# Side-chain replacements in a nanobody against a TopBP1 BRCT domain

The target is a BRCT domain of Xenopus laevis DNA topoisomerase 2-binding protein 1-A.

Target sequence: APDDLLDGCRIYLCGFGGRKLDKLRKLINNGGGVRFNQLTGDVTHIIVGETDEELKQFLNKTQHRPYVLTVKWLLDSFAKGHLQPEEIYFH

Starting nanobody, numbered sequentially along the chain: EVQLVESGGGVVQPGGSLRLSCAASGFTFDYAIMSWVRQAPGKGPEWVSWILWGSGVKFYADSVKGRFTISRDNSKNTLYLQMNSLRPEDTALYYCATDEEFLTDKISSSQGTLVTVSS

Structure prediction before any mutation:
């Protein structure tokens, strides 16, 4: 089991709701990732379902740019058991 | 066209067991997230369990952990739910779903099979 797959990943989920959000939260927890409820400079990965104004404002002002990725990065990383290269999943 | 056909429902006594099957076609089963969902009378749908492709990572609702086991057989394009130690509150319409929502914003689901747990 990949309970340390997401070690070092501090993840913000943007634009998900309902059962999809619940499933993504359980997935991240299962991989040992840290979920952030706020966009701060400590976030390493932003997984985007739908963009919103808060995300746009954060990315415009921040000096440290986290990875901004589709959900496929998470899904493929779990399916393969290894973190996938972020650059092929840019949103 | 995506088709999901489940079977194995019925009436059982408390403490009994049932095994549900869901035969799938019309999509690449090997790369799909598959789920079991139930809807009890007068309640909204509750996801019961889901299973990721590849590594076979599995998830369960707290209400069924330790009693239900999800599995898949990719050679037969079939999803399973083994339900043990059944309780009256497990009575529900059970259906399987492919959760394409992450990739295509679609969810395809079966019509459902009734499981009734009563003495």
């Amino acid at each position: 089991a990949p309970d340390d797959l997401l070690d070092g990943c501090r993840i913000y989920l943007c634009g998900f709701g309902g059962r999809k959000l619940d499933k993504l939260r359980k997935l991240i927890n299962n991989g040992g990732g840290v979920r952030f409820n706020q966009l701060t400079g400590d976030v390493t990965h932003i997984i985007v379902g739908e963009t919103d104004e808060e995300l746009k404002q954060f990315l415009n002002k921040t000096q440290h740019r986290p990875y901004v990725l589709t959900v496929k990065w998470l899904l493929d990383s779990f399916a393969k058991g290894h973190l996938q290269p972020e650059e092929i999943y840019f949103h | 066209e995506v088709q999901l056909v489940e079977s194995g429902g019925g009436v059982v006594q408390p403490g009994g067991s049932l095994r549900l099957s869901c035969a799938a076609s019309g999509f690449t089963f090997d790369y799909a997230i598959m789920s079991w969902v139930r809807q009890a009378p007068g309640k909204g749908p509750e996801w019961v369990s889901w299973i990721l492709w590849g590594s076979g990572v599995k998830f369960y609702a707290d209400s069924v952990k330790g009693r239900f086991t999800i599995s898949r057989d990719n050679s037969k394009n079939t999803l399973y739910l083994q339900m043990n130690s059944l309780r009256p509150e497990d009575t529900a319409l059970y259906y399987c779903a492919t959760d394409e929502e992450f990739l295509t914003d679609k969810i395809s689901s079966s019509q459902g099979t009734l499981v009734t747990v009563s003495s």

All structures and binding outcomes described here are computed, and none is measured.

## L52Y/V57M

Binder L52 rests against target F78, and binder V57 grazes target N30. What happens when both grow?

Prediction: The candidate comes out far behind the starting design, the incumbent. It has no reliable placement on the target. Crowding is plausible, but either replacement could be responsible.

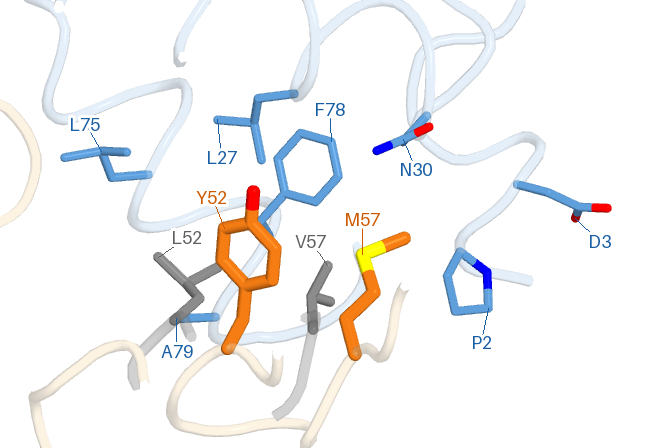
L52Y/V57M near target L27, N30 and F78, with old side chains gray, new ones orange and target residues blue. Throughout, dashed lines are the polar contacts of just the one model drawn; the text follows the consensus of the predictions, so the two can differ.

## V57I

Binder V57 only brushes target N30. Does one extra carbon help?

Prediction: The calculation disfavors it and settles on no binding arrangement. The faint original contact does not explain this sensitivity.

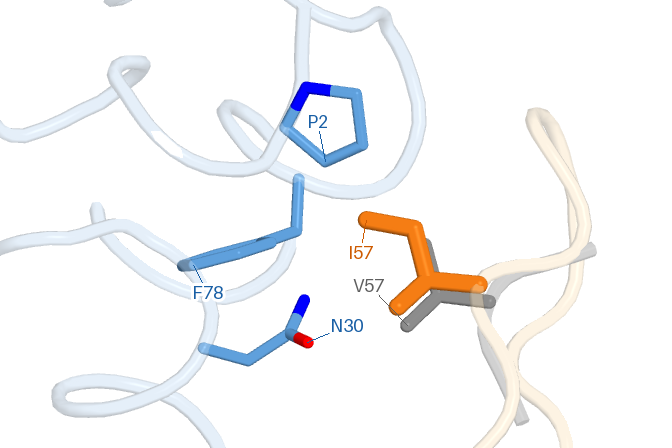
V57I with target P2, N30 and F78.

## W53L

Binder W53 lies against target L75 and A79. Can leucine, smaller but still hydrophobic, do the same job?

Prediction: W53L underperforms in silico, and its position on the target is uncertain. Leucine probably covers this nonpolar helix surface less fully than the broad indole ring.

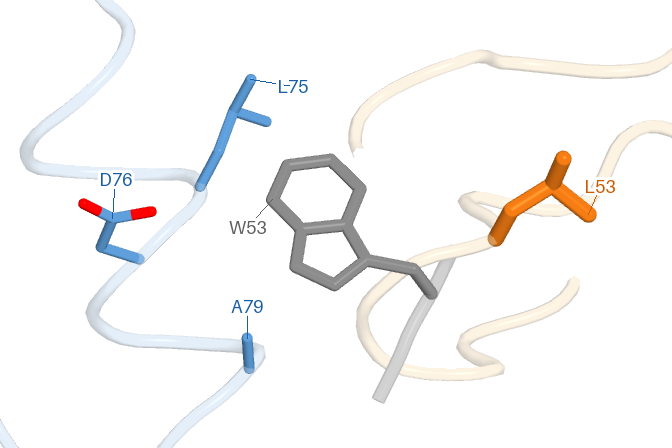
W53L beside target L75, D76 and A79.

## V57N

Would a polar amide suit binder position 57, where valine skims target N30?

Prediction: Predicted affinity is lower. N57 touches target A1 and hydrogen-bonds to its backbone, while binder F59 loses contact with target K26. A bond to a presumably mobile chain end may be poor compensation.

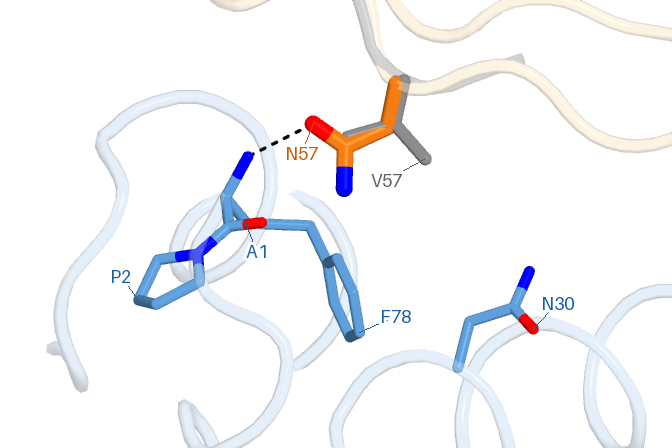
V57N with target A1, P2, N30 and F78.

## W53N/G54N/E101D/D105L

Binder W53 covers target L75 and A79, with binder G54 just reaching the latter. Target K20 meets binder E101 through packing and a backbone hydrogen bond, and binder D105 through a salt bridge. What if all four binder residues change?

Prediction: The modelled interface deteriorates sharply, leaving no dependable complex. Removing both an aromatic surface and a charge pair could explain this, though the effects cannot be separated.

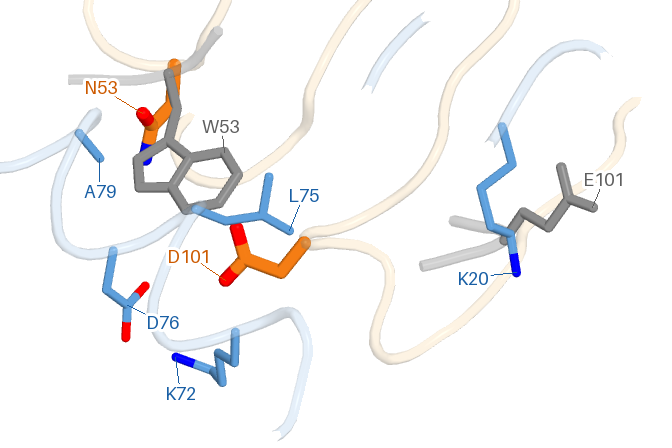
W53N and E101D laid onto the incumbent's pose, near target K20, L75 and A79.

## G54K/E101D

Binder G54 sits at the edge of target A79, and binder E101 contacts target K20. How does a lysine fare alongside a shorter acid?

Prediction: The pair is strongly disfavored by the calculation, with no trustworthy placement. Lysine may fit poorly in a loop built around glycine, but neither replacement is isolated here.

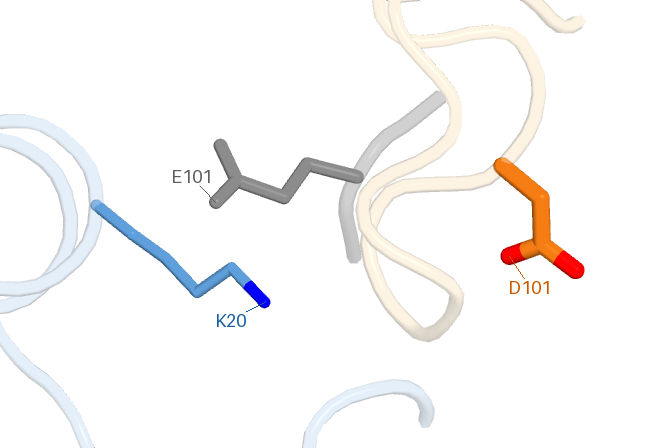
E101D laid onto the incumbent's pose, beside target K20.

## S35N/W53P/S55T/D99I

Target K23 forms a salt bridge with binder D99 and lightly meets binder S35. Binder W53 covers target L75 and A79, while binder S55 hydrogen-bonds to the backbone of target F78 and A79. What follows from changing both patches?

Prediction: This candidate comes out behind, and its binding geometry is unresolved. Proline removes the ring and restricts the backbone, while isoleucine cannot pair with lysine. Either might contribute.

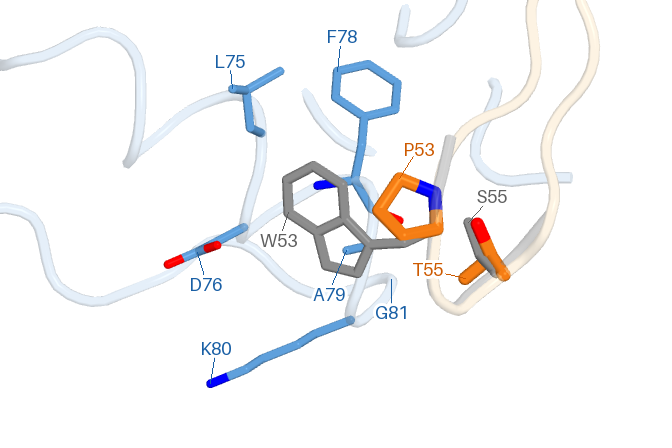
W53P and S55T laid onto the incumbent's pose, near target L75, F78 and A79.

## W50T/F102W

Binder W50 leans on target K23, and binder F102 nestles among target K20, K23, L24, V71 and L75. Can one shrink while the other grows?

Prediction: Predicted affinity is much lower, and no clear complex emerges. Threonine may leave a gap, or tryptophan may overfill the space that holds phenylalanine.

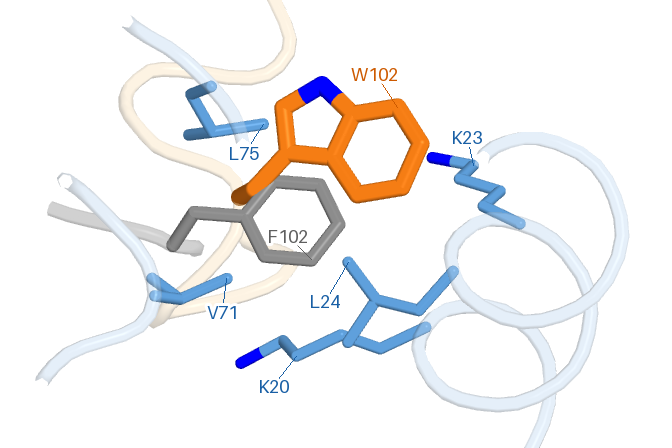
F102W among target K20, K23, L24, V71 and L75.

## G54L

Binder G54 makes only glancing contact with target A79. What does a hydrophobic side chain do here?

Prediction: G54L is disfavored by the calculation and cannot be placed reliably. Together with the asparagine and lysine variants, this suggests that the loop needs glycine's small size or backbone freedom.

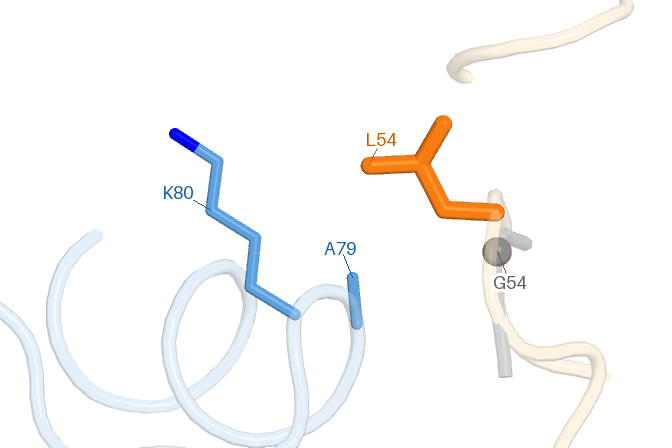
G54L beside target A79 and K80.

## S35W

Binder S35 scarcely reaches target K23. How does a much larger residue fare?

Prediction: It underperforms badly in silico, with no well-defined bound position. This framework site usually has little room, so tryptophan may displace neighbouring binder side chains.

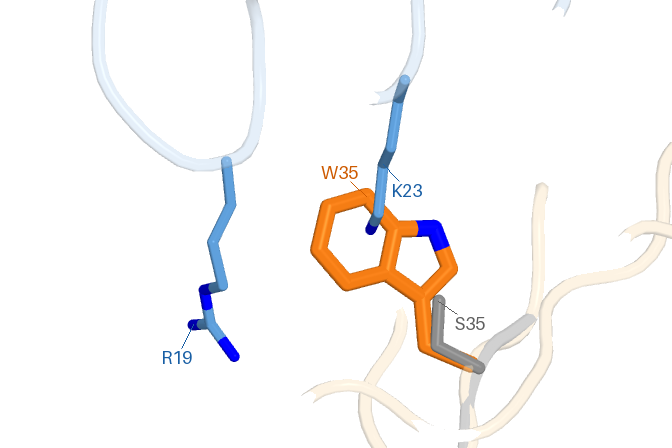
S35W laid onto the incumbent's pose, near target R19 and K23.

## F59I

Binder F59 lies across target K26, L27 and N30. What if a branched aliphatic chain replaces the ring?

Prediction: The modelled interface improves, and the F59I design becomes the incumbent. I59 contacts target K23 and K26. Target L75 gains contact with binder W50 and L52 but loses binder F102. The smaller residue may let neighbouring hydrophobic groups settle more closely against the helices.

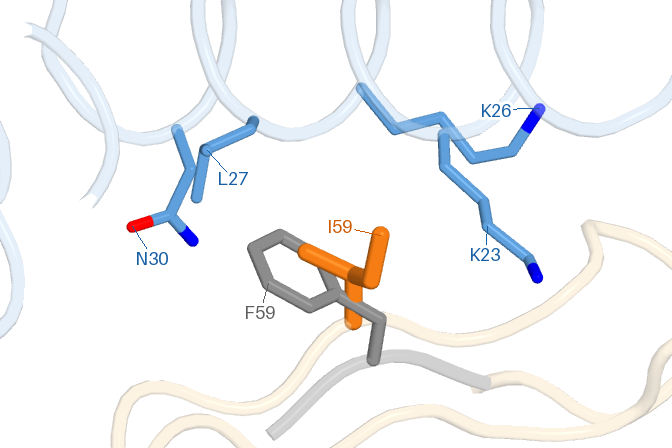
F59I with target K23, K26, L27 and N30.

## I33L/W50Y

In the incumbent, binder I33 only grazes target L75, while binder W50 touches target K23, L27 and L75. How do leucine and tyrosine compare?

Prediction: The candidate comes out ahead, and both replacements are carried forward. L33 remains marginal, while Y50 rests on target K23 and hydrogen-bonds to its backbone. Binder I59 trades target K23 for N30, and binder F102 and L103 regain target L75 and K72, respectively. Tyrosine's hydroxyl offers a plausible explanation, although its effect is not separated from I33L.

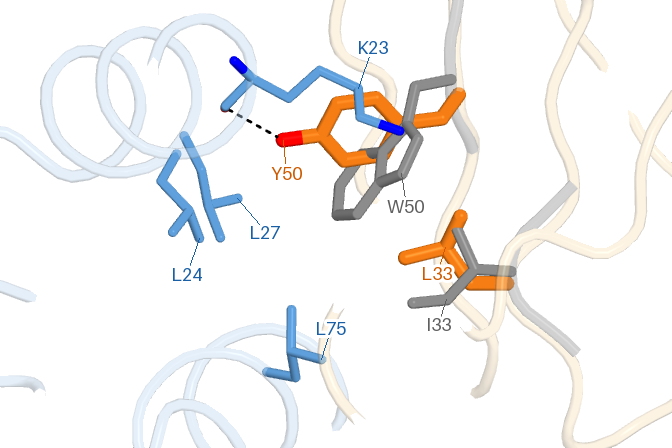
I33L/W50Y near target K23, L24, L27 and L75.

## W53F/E101D

Binder W53 still covers target L75 and A79. Binder E101 now forms salt bridges with target R19 and K23, besides its contacts with target K20. Are two conservative replacements tolerated?

Prediction: The pair falls far behind the incumbent and yields no credible arrangement. Either the smaller ring or the shorter acid could be the cause.

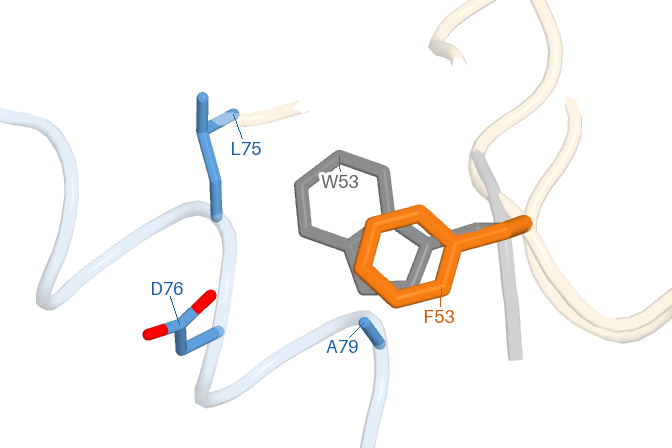
W53F laid onto the incumbent's pose, beside target L75, D76 and A79.

## E101D

What happens when binder E101, which engages target R19, K20 and K23, is shortened on its own?

Prediction: Predicted affinity is about the same, and the incumbent stays. D101 has no persistent target contact, so glutamate's salt bridges seem to add little, perhaps because water competes for those charges. This points to W53F as the likely liability in the previous candidate.

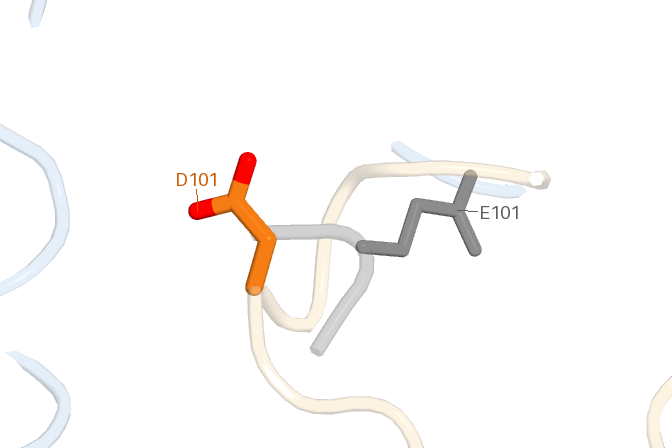
E101D with the old binder laid onto the new pose and no target residue close enough to draw.

## Y50D

Binder Y50 lies against target K23 and bonds to its backbone. Would an acid suit that lysine?

Prediction: The calculation strongly disfavors Y50D. D50 does touch target K23 and forms a salt bridge with it, and binder I59 also gains that lysine. However, I59 loses target N30, and binder W47 loses its packing and hydrogen bond with target D22. The charge pair probably cannot repay the loss of a ring and the cost of partly burying a carboxylate.

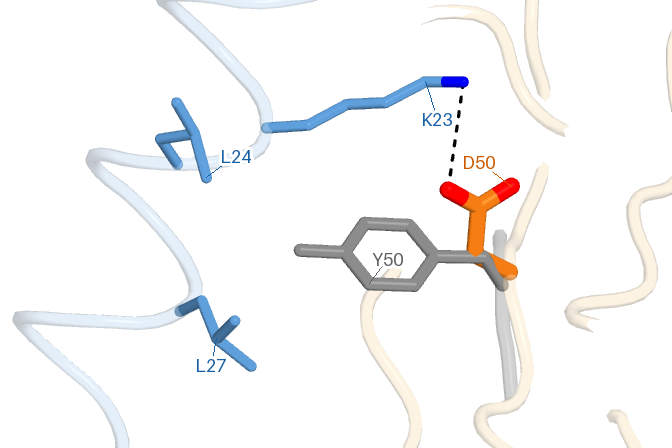
Y50D beside target K23, L24 and L27.

## Y31N/L52I/S55M/E101D

Binder Y31 has no lasting target contact, binder L52 touches target F78, and binder S55 bonds to the backbone of target F78 and A79. Binder E101 engages target R19, K20 and K23. What does replacing all four do?

Prediction: The candidate outperforms the incumbent in silico and takes its place, carrying all four replacements. I52 reaches target L27, F78 and A79. M55 keeps the backbone-to-backbone bond with target A79 and lies along A79 and K80. N31 and D101 make no consistent contact.

Binder L33 gains target L75, while binder D99, F102 and L103 lose target K23, K20 and K72, respectively. Broader nonpolar contact at positions 52 and 55 may outweigh these losses, but no single replacement can be credited.

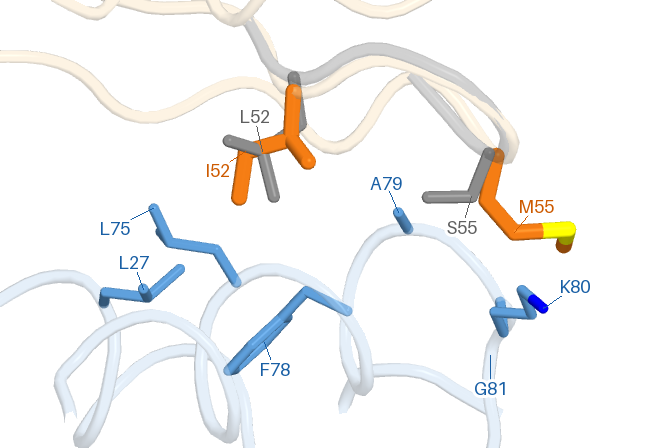
L52I and S55M near target L27, F78, A79 and K80.

## I52W/D105E

Binder I52 contacts target L27, F78 and A79. Binder D105 holds target R19 through packing, a salt bridge and a backbone hydrogen bond. What if both are enlarged?

Prediction: The modelled interface deteriorates greatly, so the incumbent stays. W52 touches target L27 and L75 but gives up F78 and A79. E105 leaves target R19 for K20, bonding to its backbone. Binder D99 regains its salt bridge with target K23, but binder L33 loses target L75, and binder W47 loses its bond to target D22 and contact with K23. A bulky ring at 52 may shift the interface, consistent with the L52Y candidate, though neither ring is tested alone.

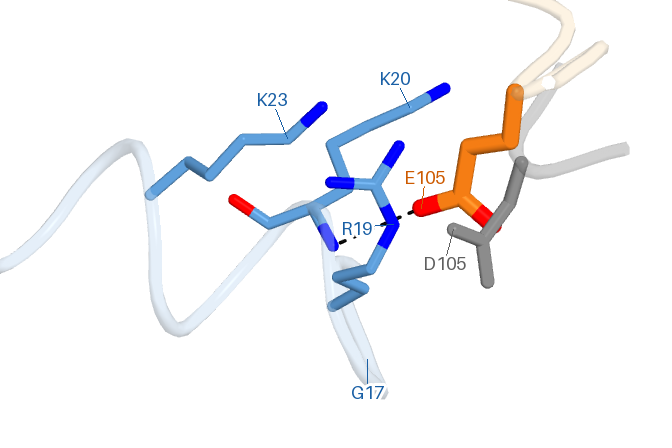
D105E with target G17, R19, K20 and K23.

## The resulting design

The overall best design carries Y31N/I33L/W50Y/L52I/S55M/F59I/E101D and comes out far ahead of the start in the prediction, with a confidently modelled interface.

Final sequence: EVQLVESGGGVVQPGGSLRLSCAASGFTFDNALMSWVRQAPGKGPEWVSYIIWGMGVKIYADSVKGRFTISRDNSKNTLYLQMNSLRPEDTALYYCATDEDFLTDKISSSQGTLVTVSS

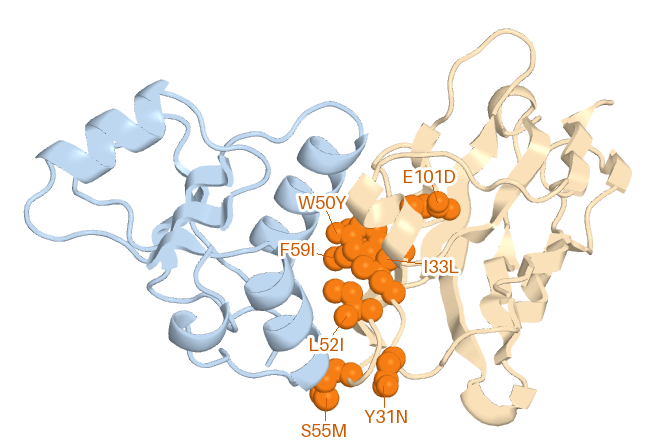
The whole final complex, with the target pale blue, the binder pale orange and side chains that differ from the start as orange spheres.

## What this target wants from a binder

The predictions favor well-fitted nonpolar contact with two helical stretches. Along target L75 to K80, they favor tryptophan at binder position 53, surrounded by the aliphatic L33, I52, M55 and V57, with a backbone hydrogen bond from position 55.

Along target R19 to N30, they favor binder aromatics that also hydrogen-bond, W47 and Y50, beside a compact I59. Binder F102 spans both stretches, with binder L103 against target V71. Binder acids D62 and D105 pair with target K26 and R19, respectively, whereas the salt bridges from position 101 appear dispensable.

The calculations argue against shrinking binder W53, replacing G54 or V57, putting tryptophan at 35, or trading the ring at 50 for a charge. Larger rings at 52 and 102 are also suspect, although that evidence comes only from combined replacements.